The most distinctive residue of this site is an aspartate on one of the target's strands, a negative charge with an arginine as its immediate neighbour. The target is a DUF3006 domain-containing protein from Halolactibacillus, possibly just one domain of it, and the binder is a 119-residue nanobody. All structures and binding outcomes here come from computation, and none has been measured.

Target sequence: MKTVAVIDRFSDQDTAVILVESVQKEFVVKQAELPQEAKPNDYLDVEIIGQTLRIIGINHEETSSRKTSIQDKMAKLRAKNSGVSRRRR

Starting nanobody: QVQLVESGGGLVQAGGSLRLSCAASGIIFLIYKTGWYRQAPGKERELVAGILGLLGFKYYADSVKGRFTISRDNAKNTVYLQMNSLKPEDTAVYYCAARDYFDPDYEYWGQGTQVTVSS

Numbering is sequential along each chain, with no antibody scheme applied. The aspartate is target D8, which forms salt bridges with binder K33 and R99. The nanobody's CDR2 covers target L19 on a neighbouring strand, and all three CDRs reach a helical stretch bearing target I70, M74 and L77. Each mutant is made from, and compared with, the best design so far.

## Mutant 1: K58T

K58T, in CDR2, is predicted to diminish binding. Binder K58 only grazes target Q24, yet with the shorter, uncharged threonine the complex cannot be modelled reliably. So faint a contact does not explain the decline.

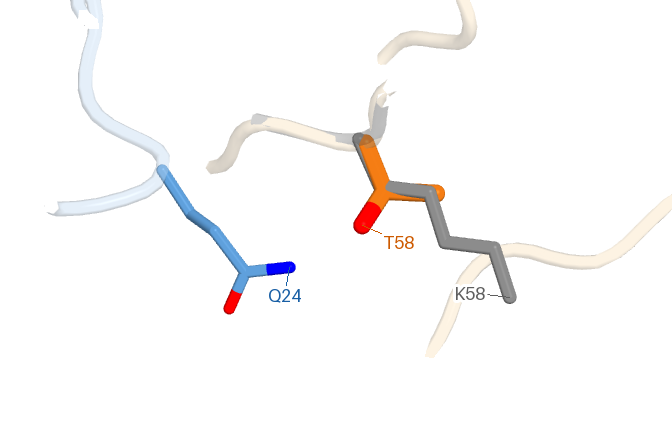
K58T near target Q24, with the mutant laid onto the earlier design's pose, the old side chain in gray, the new one in orange and target residues in blue. In every panel, a dashed line is a polar contact in that particular model; the discussion ignores those that don't recur across predictions.

## Mutant 2: Y59W

Predicted affinity falls with Y59W. This CDR2 tyrosine lies across target L19, Q24 and K25 on the strands, and the tryptophan version has no dependable placement. The larger ring system may fit that surface poorly.

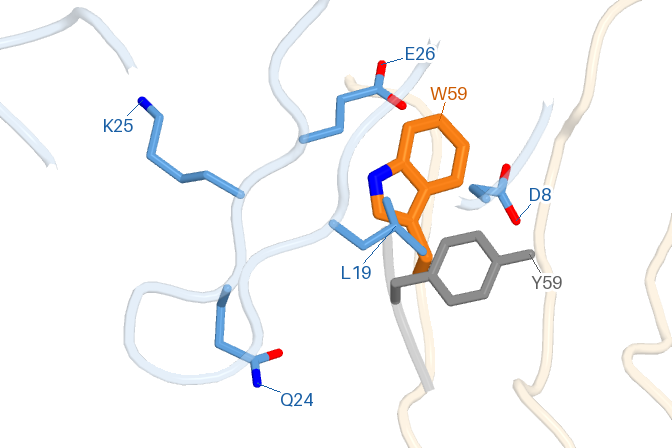
Y59W with target D8, L19, Q24, K25 and E26.

## Mutant 3: F57Y

F57Y underperforms in silico. Binder F57, in CDR2, rests against target V6, L19 and E21, and adding a hydroxyl leaves the binding mode uncertain. A polar tip could be costly to bury beside valine and leucine.

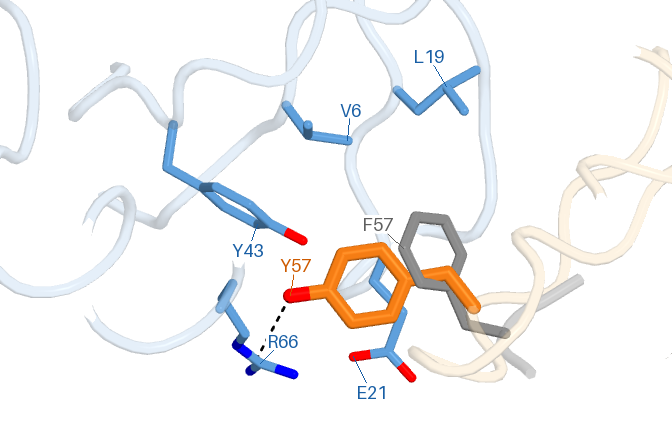
F57Y with target V6, L19, E21, Y43 and R66.

## Mutant 4: R99Y

In CDR3, R99Y scores below the starting design. The arginine pairs with target D8, though it also sits near the like charge of target R9. Tyrosine cannot form that salt bridge, and no convincing complex emerges. The attraction to D8 seems to be worth more than relief from R9.

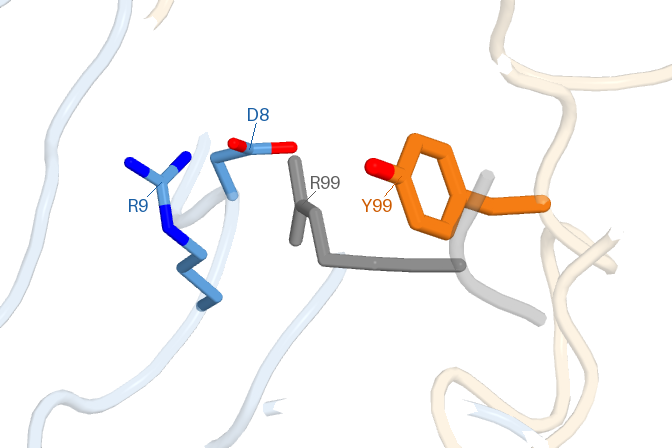
R99Y beside target D8 and R9.

## Mutant 5: F29L/I31D/K33R/Y106I

Together, F29L/I31D/K33R/Y106I lower predicted affinity. In CDR1, binder F29 has no consistent contact, while I31 touches target M74 and L77. Binder K33 forms a salt bridge with target D8 and hydrogen bonds with its backbone and with target N41. Y106, in CDR3, merely brushes target R86 and R87.

The mutant's orientation is unresolved. An aspartate facing hydrophobic side chains and a bulkier replacement for a well-connected lysine are both plausible culprits, but neither is tested alone.

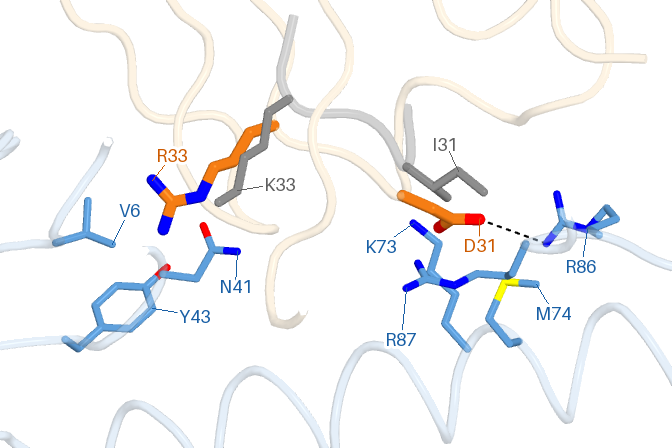
K33R and I31D with nearby target residues, including N41, Y43, K73 and M74.

## Mutant 6: I31L

I31L is predicted to boost binding. Leucine touches the same target residues as isoleucine, M74 and L77, and its different branching may suit the helix surface better. Elsewhere, binder I28 picks up target V84, binder D100 loses its salt bridge to target R78, and binder F102 leaves target Q71. The I31L mutant becomes the best design so far.

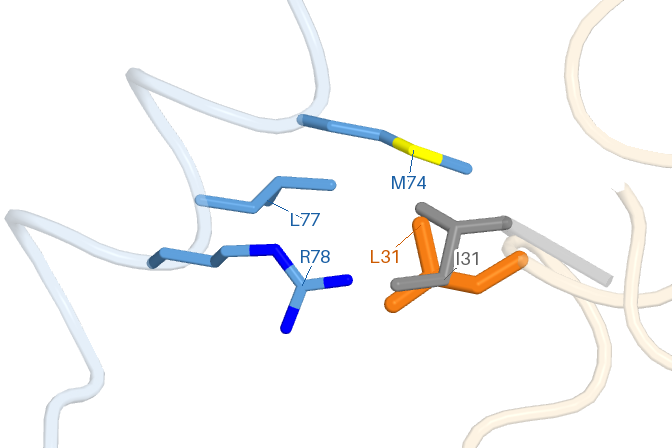
I31L with target M74, L77 and R78.

## Mutant 7: K58T with L31 present

On this background, K58T leaves predicted affinity about level. Threonine turns the lysine's glancing contact with target Q24 into a hydrogen bond. Binder Y101 and F102 gain contacts with target M74 and Q71, respectively, while binder Y60, D62 and Y106 lose packing against target Q24, K25 and R88.

These changes may cancel out, and the substitution is not kept. Its different result in mutant 1 suggests that the effect depends on the surrounding sequence.

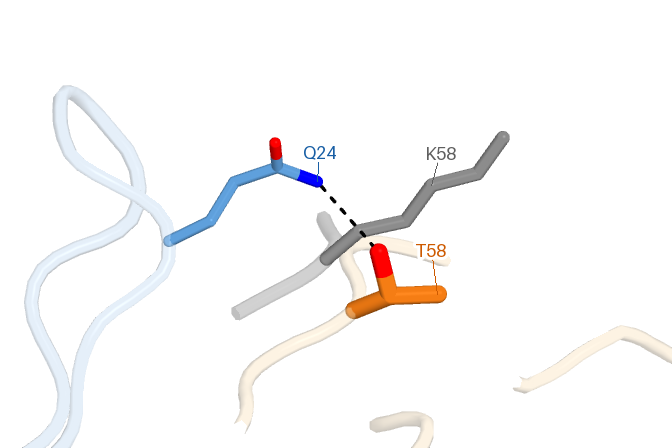
K58T next to target Q24.

## Mutant 8: L55A

L55A scores about the same as the best design so far. The CDR2 leucine leans on target I70, whereas alanine only skims target Y43 and R66, and binder I28 also loses target V84. This leucine's side chain apparently contributes little, but with no gain from trimming it, L55 stays.

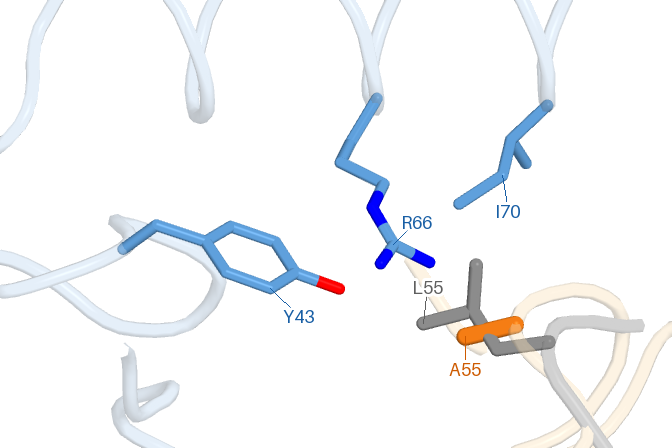
L55A with target Y43, R66 and I70.

## Mutant 9: Y101R

Predicted affinity falls sharply with Y101R. This CDR3 tyrosine links two parts of the site, hydrogen bonding through its backbone to target N41 while lying against both N41 and the helix residue I70. The arginine mutant yields no trustworthy complex. A flexible, charged side chain is probably a poor stand-in for a flat ring here, especially beside a helix rich in positive charge.

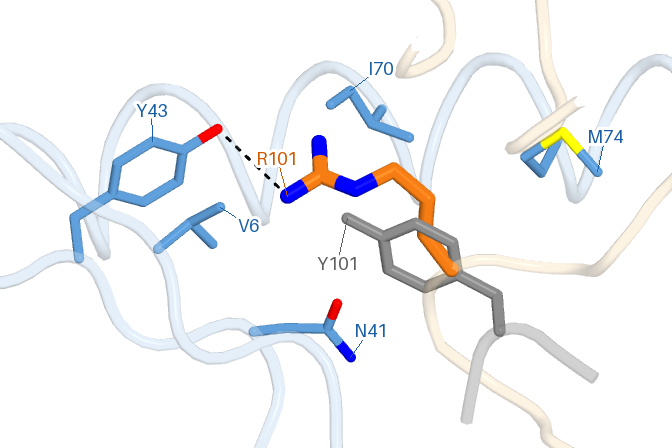
Y101R with target V6, N41, Y43, I70 and M74.

## Mutant 10: R99E

R99E scores far below the best design so far. Reversing the charge removes the partner of target D8, and the nanobody can no longer be placed with confidence. Glutamate could in principle pair with target R9, but it would also repel D8. Along with R99Y, this suggests that D8 sets the charge preference at this position.

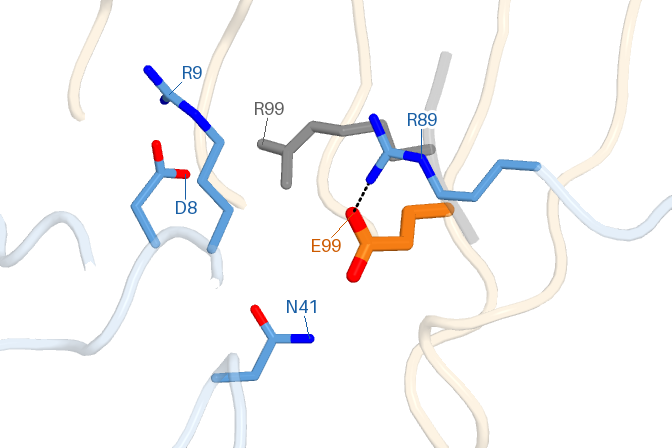
R99E with target D8, R9, N41 and R89.

## Mutant 11: G53I

G53I, in CDR2, outperforms the best design so far in silico. Neither glycine nor isoleucine makes a lasting target contact here, so the benefit is presumably indirect, perhaps through a less flexible loop.

Next door, binder L54 gains a backbone hydrogen bond to target K73, while binder Y101 and F102 pick up target M74 and Q71. Binder F57, Y60 and Y101 give up packing against target V6, Q24 and N41, respectively. I53 is carried forward with L31.

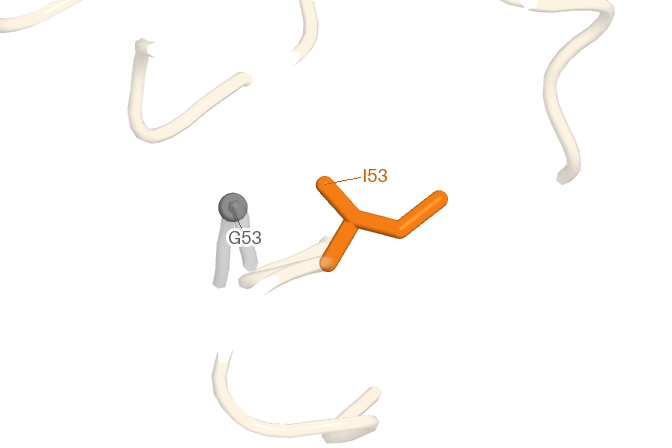
G53I, with no target residue close enough to be drawn.

## Mutant 12: L52F

L52F is predicted to diminish binding greatly. The CDR2 leucine sits against target L19, but phenylalanine loses that contact and makes only a faint one with target M74. Binder Y101 regains packing against target N41, which does not make up the difference. Both side chains are hydrophobic, so the problem is likely size or shape.

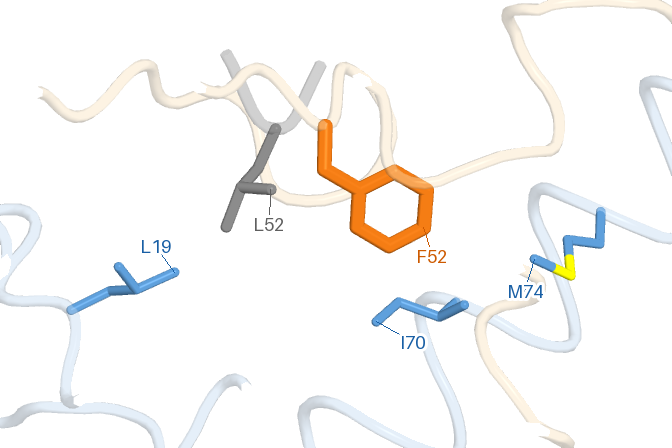
L52F with target L19, I70 and M74.

## Mutant 13: L31F/L52K/L54E/Y59E

The combination L31F/L52K/L54E/Y59E underperforms badly in silico. Beforehand, binder L31 touches target M74 and L77, and binder L52 touches target L19. Binder L54 lies against target K73 and M74, with its backbone bonded to K73, and binder Y59 spans target L19, Q24, K25 and E26.

Afterwards, no credible binding mode is found. Three packing side chains have become charged, including two at target L19, which could well disrupt the interface. The blame cannot be assigned to any one substitution.

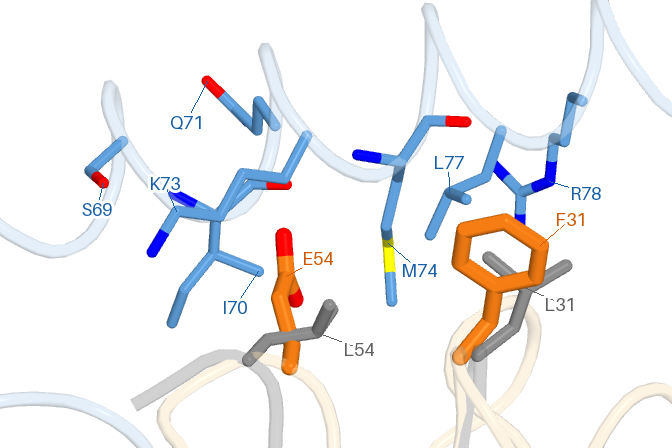
L54E and L31F near target I70, K73, M74 and L77, with the mutant laid onto the earlier design's pose.

## Mutant 14: L30E

Predicted affinity rises with L30E, in CDR1. Glutamate keeps the contact that leucine makes with target L77, so the contacts do not explain the gain. Its methylene groups may provide the packing while its carboxylate stays in solvent, near a positively charged stretch of the target, although no new salt bridge appears. E30 joins the best design so far.

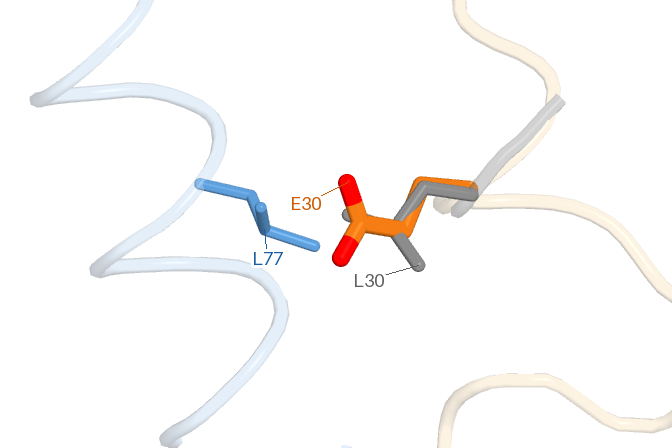
L30E beside target L77.

## Mutant 15: F102Y

F102Y, in CDR3, scores above the best design so far. Phenylalanine touches target N41, I70 and M74, while tyrosine retains only M74 and forms no new hydrogen bond to the target. The hydroxyl might suit a partly exposed position, but the contacts give no clear reason for the improvement. Y102 is kept.

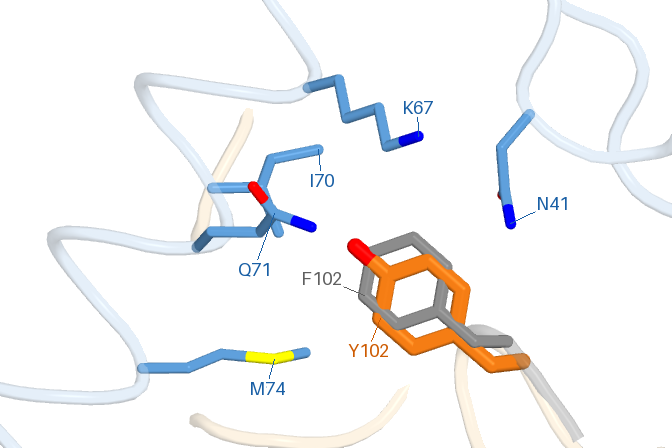
F102Y with target N41, K67, I70, Q71 and M74.

## Mutant 16: E30G

With E30G, predicted affinity drops steeply. Glycine hardly reaches target L77, which both leucine and glutamate contact. Binder R99 also loses its salt bridge to target D8, and binder Y59 leaves target E26. New packing of binder L31, Y101 and P104 against target R78, N41 and R9, respectively, does not compensate. Removing the side chain may loosen CDR1 and shift the wider interface.

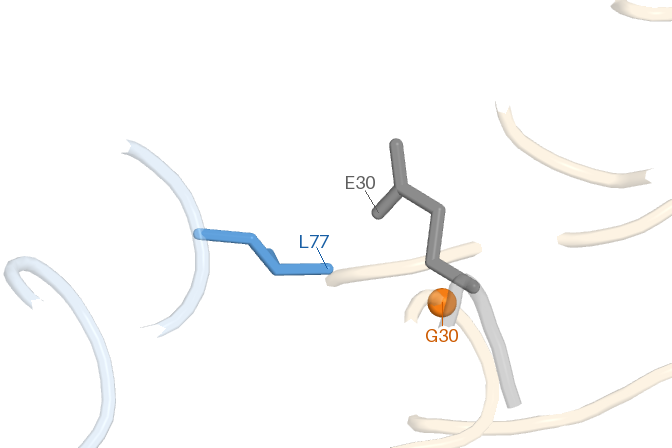
E30G beside target L77.

## Mutant 17: F29L/F57L/K58T/Y106R

As a set, F29L/F57L/K58T/Y106R is predicted to boost binding. Binder positions 29 and 106 have no consistent target contact before or after. Binder L57 keeps target L19 and E21 but lets go of V6, and binder T58 again hydrogen bonds to target Q24. Elsewhere, binder L54 gains target I70, and binder R99 stops packing against target R9.

All four substitutions are kept, though none can be credited individually. K58T by itself gave no predicted gain on either earlier background.

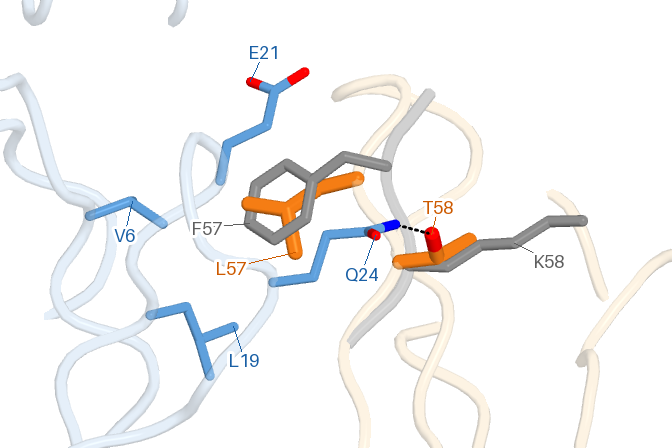
F57L and K58T with target V6, L19, E21 and Q24.

## What the predictions favor

Mutant 17 is the best design overall, with a confidently modelled interface and predicted binding far better than at the start. It carries F29L/L30E/I31L/G53I/F57L/K58T/F102Y/Y106R.

Final nanobody: QVQLVESGGGLVQAGGSLRLSCAASGIILELYKTGWYRQAPGKERELVAGILILLGLTYYADSVKGRFTISRDNAKNTVYLQMNSLKPEDTAVYYCAARDYYDPDREYWGQGTQVTVSS

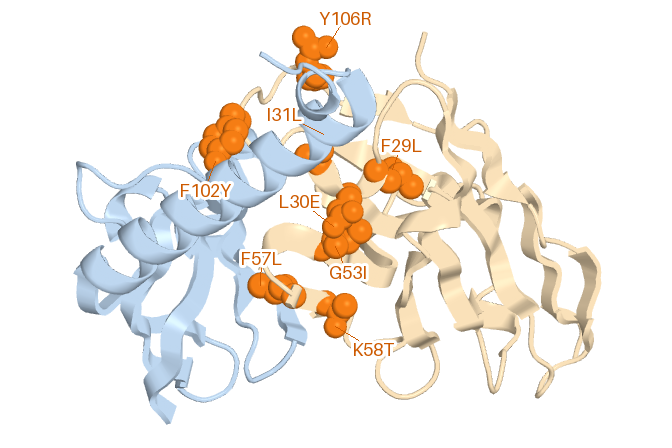
The final complex, with the target in pale blue, the binder in pale orange and the side chains that differ from the start as orange spheres.

At target D8, the predictions favor positive partners: binder R99, and K33, which is never changed alone. Nearby, they favor tyrosine over arginine at binder position 101, where it links target N41 to the helix.

Around target L19, they favor closely fitting side chains, with leucine at binder position 52, tyrosine at 59, and leucine or phenylalanine at 57. Polar contacts line the edge of this patch, with binder T58 and the Y60 backbone bonded to target Q24, and binder D62 paired with target K25.

Along the helix, the preferred cover for target M74 and L77 is leucine at binder position 31, tyrosine at 102, and a side chain long enough to reach L77 at 30, where glutamate does best of those tried. Binder L54 adds packing and a backbone hydrogen bond, apparently helped by isoleucine at 53, while position 55 tolerates alanine.

The changes to avoid, by these predictions, are removing or reversing the charge at binder position 99, enlarging the side chains that face target L19, putting arginine at 101 or glycine at 30, and swapping several packing residues for charged ones at once.